# A nanobody against folylpolyglutamate synthase

An aspartate on one of the target's helices draws a salt bridge, a hydrogen bond and nonpolar contacts from the starting nanobody. The target is dihydrofolate synthase / folylpolyglutamate synthase from Bacilli, possibly a single domain of it.

Target sequence: MDGAHNPHAIKALLATLQERFADYRKEILFTCIKTKALEDMLDLLGAMPDTELTLTHFDDSRATDENVLEEAAKSRNLSYQGWQDFLEQKLTDKKEEKQTVRIVTGSLYFLSQVRAYLMERKNENGYTKD

Starting nanobody: QVQLQESGGGLVQAGGSLRLSCVASGRVPSRRVDVWFRQAPGKERKFVAAIVNELTLYAESVKGRFTISRDNAKNTVHLQMNSLKPEDTAVYYCHSFDTETREHYWGKGTQVTVSS

The predicted pose of the binder on its target:
């Protein structure tokens, strides 16, 4: 995954999702670094069928301002939520019956924080799986 | 409220080219995402290409061979299809997403058949 100011990576992700997971429900958690392409990326994501989009913010000086992402979500009638809360809800929610793929995307810096969080959570539960 | 009509499909030999057009009429939104999908017999409808402003997106299977473009003055979206393969045989659908109302519009499709 590359940064949100590089729409090439979002384009590759969307193409893969539509090609490999066309019949899946897609749940995307998205944030990005500061970019002029934010609205276009959000509109592309919104145009994709069977896709639910949730925006979030991450703590990094390069991150798009929280109020910008919150307003973008509000104007598009999208969910806006803290990413740790979102992940904890999804990790504990066992009611999903449909084929669903969940994607965390938008920035390599964000993905690094998410990966570190998930690895720490796994170690605290006393389970390690390779 | 918005009506989409595809044209330009037909029968073509492998290696050939076709140019599809999608004309939007009615209350055409000023800001929209235009998308081409295709559906082969017995298969799921699959993404081909999308355009919003200057940003374009392609399925990996068509990248480098197909080009999406938009003529805003004519409310028309084009799909230039080069180096066609039998695997490209499908009904091609035009789709438009109004970014303000968040409504989705679909055309009726145009058949593309690529013979070997």
């Amino acid at each position: 995954m590359d940064g949100a100011h590089n729409p090439h990576a979002i384009k590759a992700l969307l193409a893969t999702l539509q090609e490999r997971f066309a019949d899946y429900r897609k749940e995307i958690l998205f944030t990005c670094i500061k970019t002029k392409a934010l609205e276009d990326m959000l509109d592309l994501l919104g145009a994709m069928p069977d896709t639910e989009l949730t925006l979030t913010h991450f703590d990094d000086s390069r991150a798009t301002d929280e109020n910008v992402l919150e307003e973008a979500a509000k104007s598009r009638n999208l969910s806006y939520q803290g990413w740790q809360d979102f992940l904890e809800q999804k990790l504990t929610d066992k009611k999903e019956e449909k084929q669903t793929v969940r994607i965390v995307t938008g920035s390599l810096y964000f993905l690094s924080q998410v990966r570190a969080y998930l690895m720490e959570r796994k170690n605290e539960n006393g389970y390690t799986k390779d | 409220q918005v009506q989409l009509q595809e044209s330009g499909g037909g029968l073509v030999q492998a290696g050939g080219s076709l140019r599809l057009s999608c004309v939007a009429s009615g209350r055409v939104p000023s800001r929209r995402v235009d998308v081409w999908f295709r559906q082969a017999p017995g298969k799921e409808r699959k993404f081909v290409a999308a355009i919003v402003n200057e940003l374009t997106l392609y399925a990996e299977s068509v990248k480098g061979r197909f080009t999406i473009s938009r003529d805003n003055a004519k409310n028309t979206v084009h799909l230039q299809m080069n180096s066609l393969k039998p695997e490209d045989t499908a009904v091609y659908y035009c789709h438009s997403f109004d970014t303000e109302t968040r409504e989705h519009y679909w055309g009726k499709g145009t058949q593309v058949t690529v013979s070997s």

Numbering runs sequentially along each chain, without an antibody scheme. All structures and effects come from prediction, and none has been confirmed by experiment. Each round mutates the nanobody that is best so far, called the baseline.

## The face around target K11, L14 and L44

Round 1 combines L57F in CDR2 with R102S in CDR3, and the variant is expected to bind about as well as the baseline. F57 stays against target K11 while trading L14 for I10 and L44. The short serine gives up the arginine's hydrogen bond to the backbone of target R76, and binder R31 loses its salt bridge to D40. Gains and losses may cancel, and neither mutation is kept.

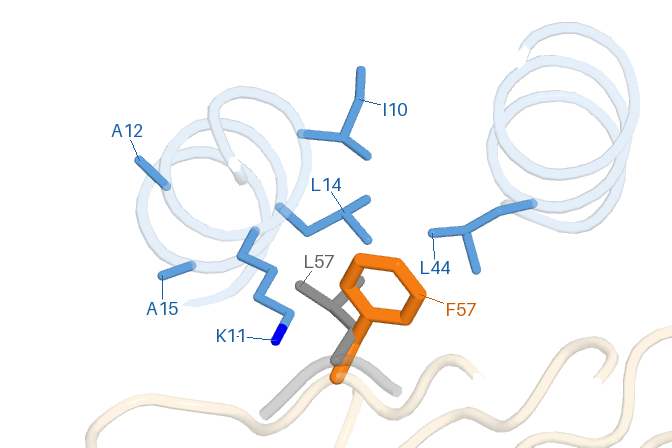
L57F near target I10, K11, L14 and L44, with the old side chain gray, the new one orange and target residues blue. Each close-up shows one of several predicted models, with close polar atoms joined by dashes; the text follows the consensus of the predictions, so the two can differ.

Round 2 makes V35W in CDR1, which according to the model decreases binding. The valine only grazes target M48, whereas tryptophan reaches L14, A47 and M48. Binder L57 loses its hold on L14, so the large ring may be displacing a neighbor. Valine stays.

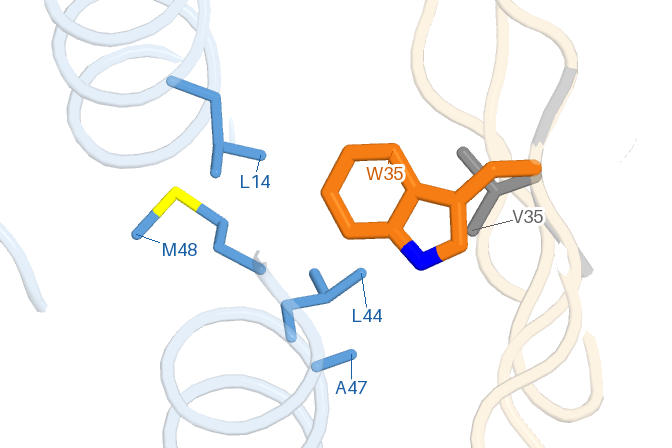
V35W with target L14, L44, A47 and M48.

Round 3 tests L55F in CDR2, and the variant is predicted to bind as strongly as the baseline. Both side chains lie against target D40 and L44, and the ring exchanges K11 for P7. This looks like an even trade, and it is not adopted.

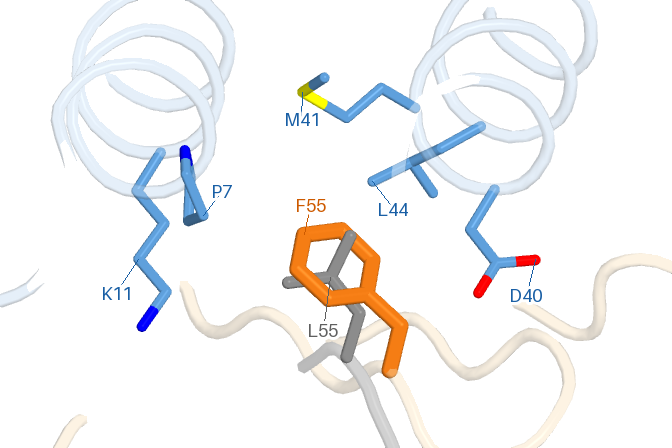
L55F among target P7, K11, D40, M41 and L44.

Round 4 pairs L55M with L57N, and the modelled interaction gains strength. Flexible methionine keeps target K11, D40 and L44 and adds P7. N57 lets go of L14 but hydrogen-bonds to the backbone of K11. Farther off, binder W106 meets target P49. Either mutation could be responsible, and both enter the baseline.

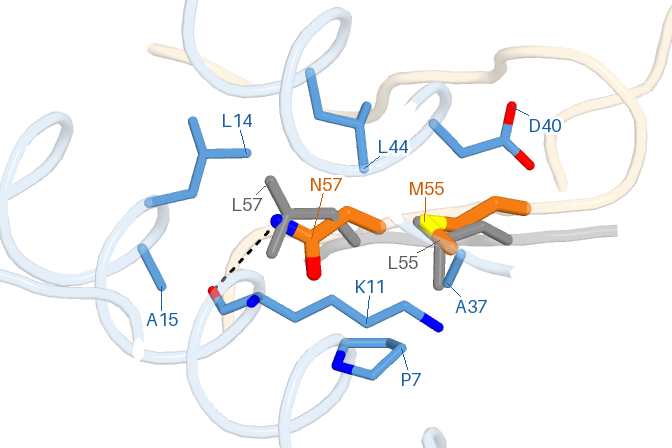
L55M and L57N beside target P7, K11, L14, D40 and L44.

Round 5 brings N57A and T99V, and the variant is predicted to bind more avidly than the baseline. Alanine gives up the hydrogen bond but still rests on target K11. In CDR3, V99 keeps the threonine's contact with target D43 and adds R76. Binder V35 settles against M48, and binder F47 against L14 and M48, perhaps because a small residue 57 lets the surfaces close. Both mutations carry forward, their shares unresolved.

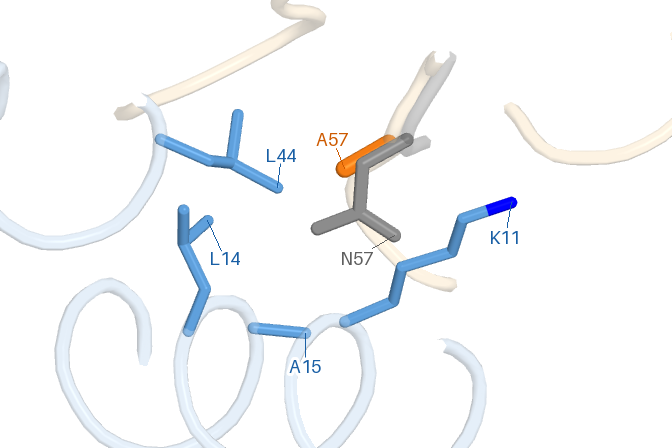
N57A with target K11, L14, A15 and L44.

## CDR1 and the contacts around the central helix

Round 6 makes D34N in CDR1, which increases binding in the model. Neither residue touches the target steadily, so contacts do not explain the gain. Removing a negative charge might suit a surface bearing target D40 and D43, or might change how the loop sits. N34 joins the baseline.

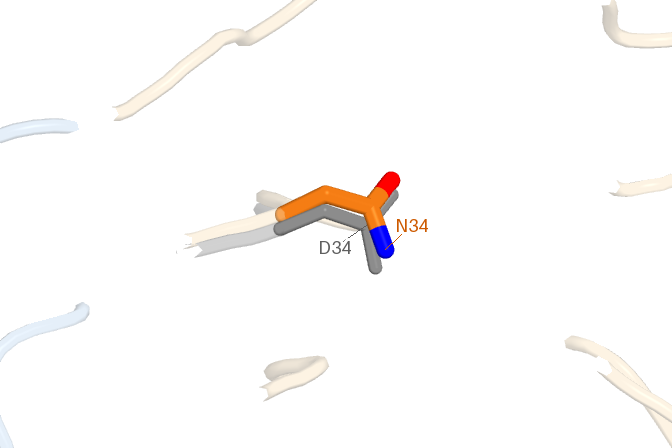
D34N, with no target residue close enough to be drawn.

Round 7 combines R31I with A57L, and the variant is predicted to bind far less strongly than the baseline. R31 forms salt bridges with target D40 and D43 and a hydrogen bond to the backbone of E39, while isoleucine only brushes D43. L57 touches K11 as alanine does, but binder V35 and F47 come away from M48. The lost charge pairing is a plausible cause, though the larger residue 57 may contribute. Both are dropped.

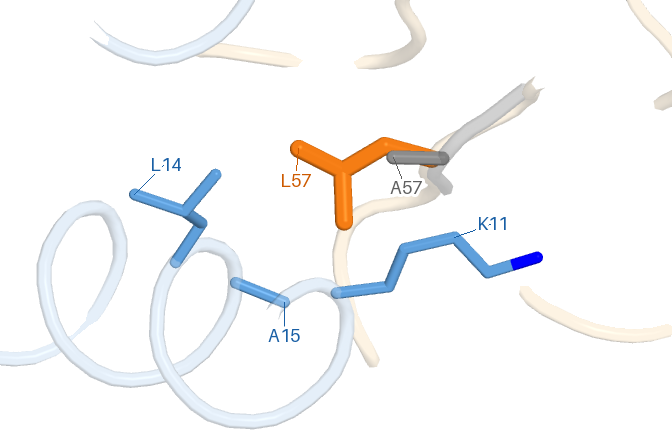
A57L beside target K11, L14 and A15.

Round 8 introduces A57Y and, in CDR3, H104W, and the modelled interaction loses a great deal of strength. Tyrosine leaves target K11 for I10, L14 and L44. Tryptophan gives up the histidine's contact with P49 and only skims G46, A47 and M48. Binder V35 and F47 again lose M48, suggesting that the added bulk shifts the fit. The baseline stands.

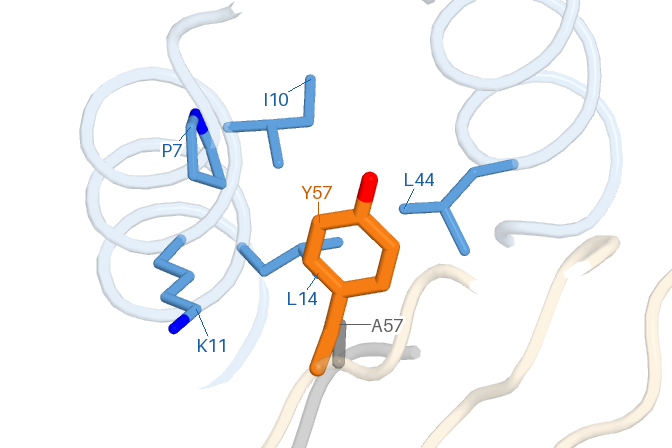
A57Y among target P7, I10, K11, L14 and L44.

## CDR3 and the loop after target R76

Round 9 makes R102K, and the variant is predicted to bind less avidly than the baseline. The arginine now hydrogen-bonds to the backbones of target G46 and R76 and lies along N77 and L78. Lysine retains only R76 and N77, probably because its single amine cannot span what a guanidinium can. Arginine stays. Serine's apparent harmlessness in round 1 comes with a second mutation, in a design where R102 does less.

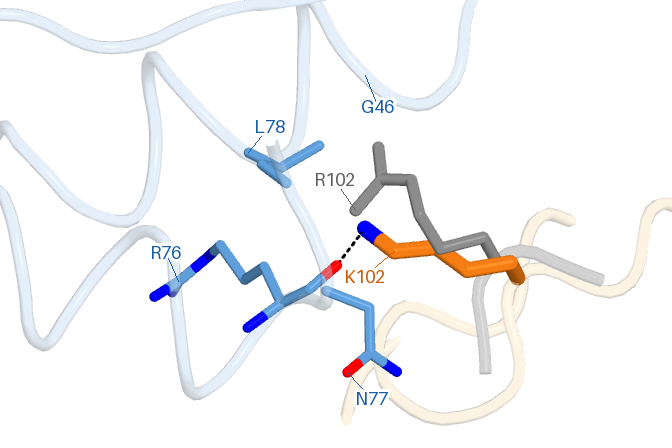
R102K with target G46, R76, N77 and L78.

## The helix from target D40 to A47

Round 10 pairs V33R in CDR1 with Y58F in CDR2, and according to the model binding decreases sharply. In the baseline, V33 sits against target D43 and A47, while Y58 hardly reaches A15. The variant has no reliable docked position, so its contacts cannot be read. A long, charged residue may not fit the valine's space, but the pair is not separated. Neither is kept.

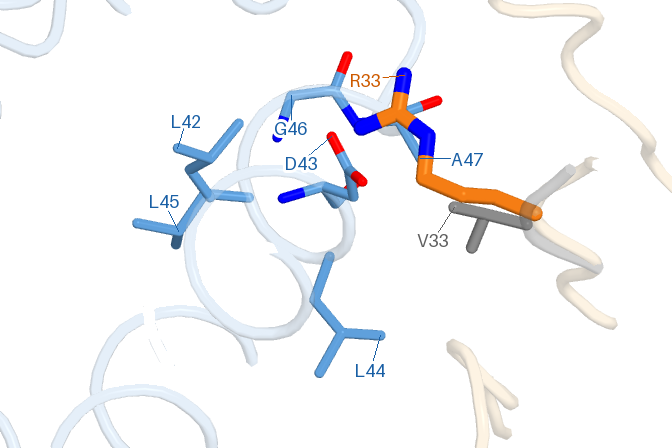
V33R laid onto the earlier design's pose, near target D43, L44, G46 and A47.

Round 11 combines V33N with V52Y in CDR2, and predicted binding is far weaker than the baseline's. Again the model cannot place the nanobody with confidence. V52 normally rests on target D40 and L44, so both mutations remove compact nonpolar groups from the same helix. Polarity at 33, bulk at 52 or both could be the cause, and the valines stay.

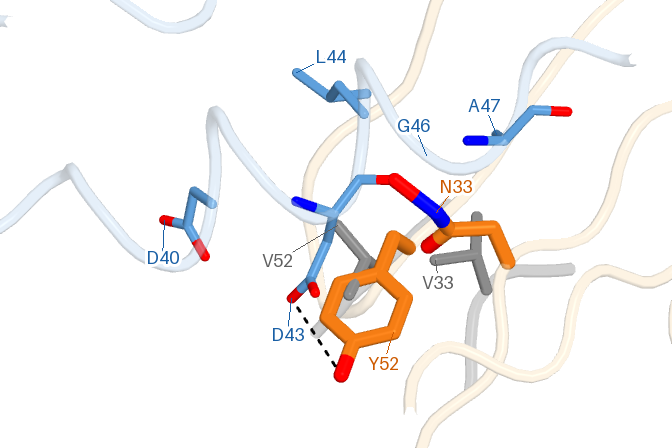
V33N and V52Y with target D40, D43, L44, G46 and A47.

## CDR2 and the edges of the site

Round 12 makes A57I alone, and the modelled interaction loses strength. Isoleucine keeps target K11 and adds L44, but binder V35 loses M48, F47 loses L14 and M55 loses M41. As in rounds 7 and 8, a larger residue here accompanies lost packing nearby, which suggests that this baseline has little room at 57. Alanine remains.

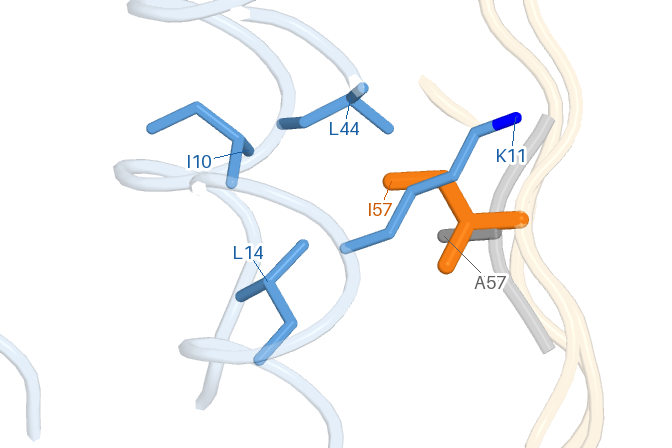
A57I with target I10, K11, L14 and L44.

Round 13 tests E100G in CDR3, and the variant is expected to bind about as well as the baseline. The hydrogen bond to target N77 comes from the binder's backbone, so glycine makes it too. The glutamate side chain seems dispensable, but the baseline is unchanged.

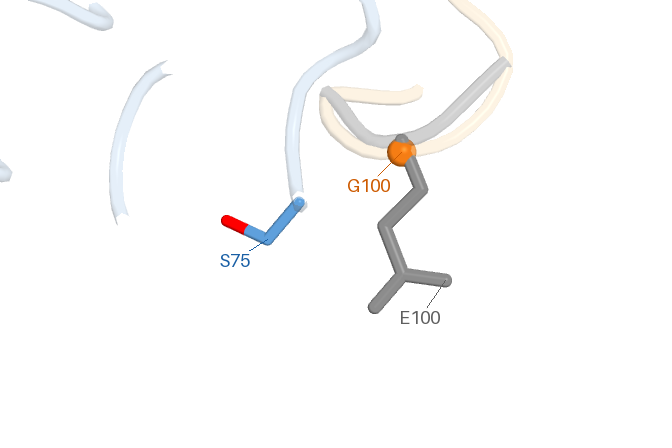
E100G near target S75.

Round 14 makes N53G in CDR2, which leaves binding essentially unaffected in the model. The asparagine's hydrogen bond to target D40 disappears, but binder E54 gains a backbone hydrogen bond to D40, and M55 reaches I10 and K11. The loop appears to compensate, and the mutation is not adopted.

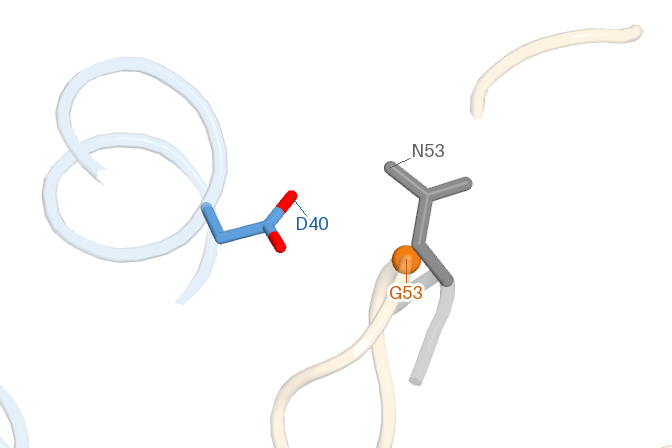
N53G beside target D40.

Round 15 tests Y58R, and the variant is predicted to bind as strongly as the baseline. Both side chains make only glancing contact with target A15, so their chemistry probably matters little here. Tyrosine stays.

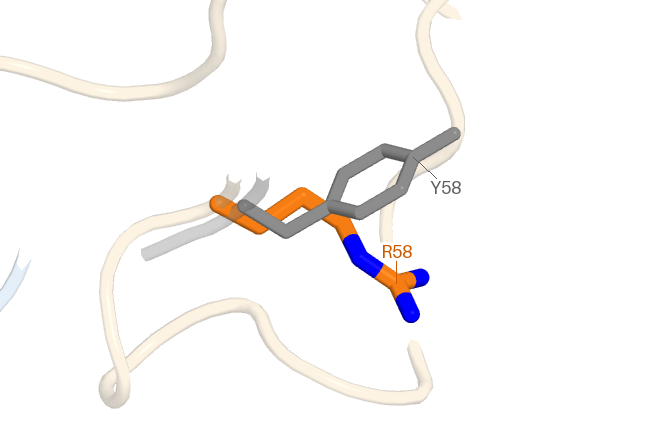
Y58R, with no target residue near enough to be drawn.

## The whole interface

The best design is the baseline from round 6, carrying D34N, L55M, L57A and T99V relative to the start. It has a confidently modelled interface and is predicted to bind far better than the starting nanobody.

Final nanobody: QVQLQESGGGLVQAGGSLRLSCVASGRVPSRRVNVWFRQAPGKERKFVAAIVNEMTAYAESVKGRFTISRDNAKNTVHLQMNSLKPEDTAVYYCHSFDVETREHYWGKGTQVTVSS

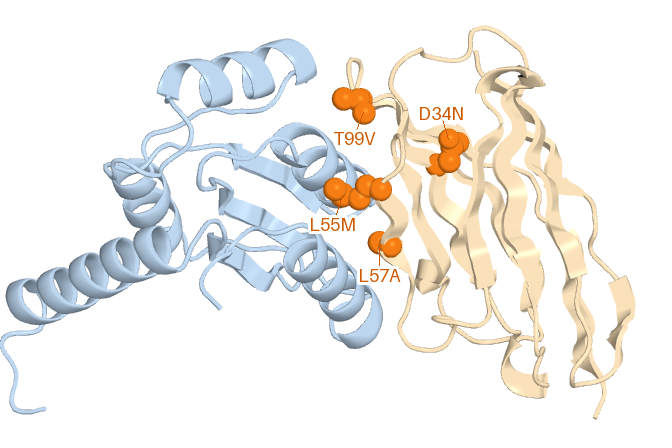
The final complex, with the target pale blue, the binder pale orange and side chains that differ from the start as orange spheres.

The predictions favor a binder with close nonpolar packing flanked by arginines. R31 pairs with target D40 and D43, and R102 bridges the backbones of G46 and R76 better than lysine does. Between them and target K11, the preferred design uses compact valines at 33, 35, 52 and 99, methionine at 55 and alanine at 57, with framework F47 covering target L14 and M48. Neutral asparagine is favored over aspartate at 34, while 53, 58 and 100 tolerate the replacements tried.

The predictions argue against tryptophan at 35 and against enlarging 57 once its neighbors have closed in. Replacing R31, V33, V52 or H104 also looks risky, although that evidence comes only from paired mutations.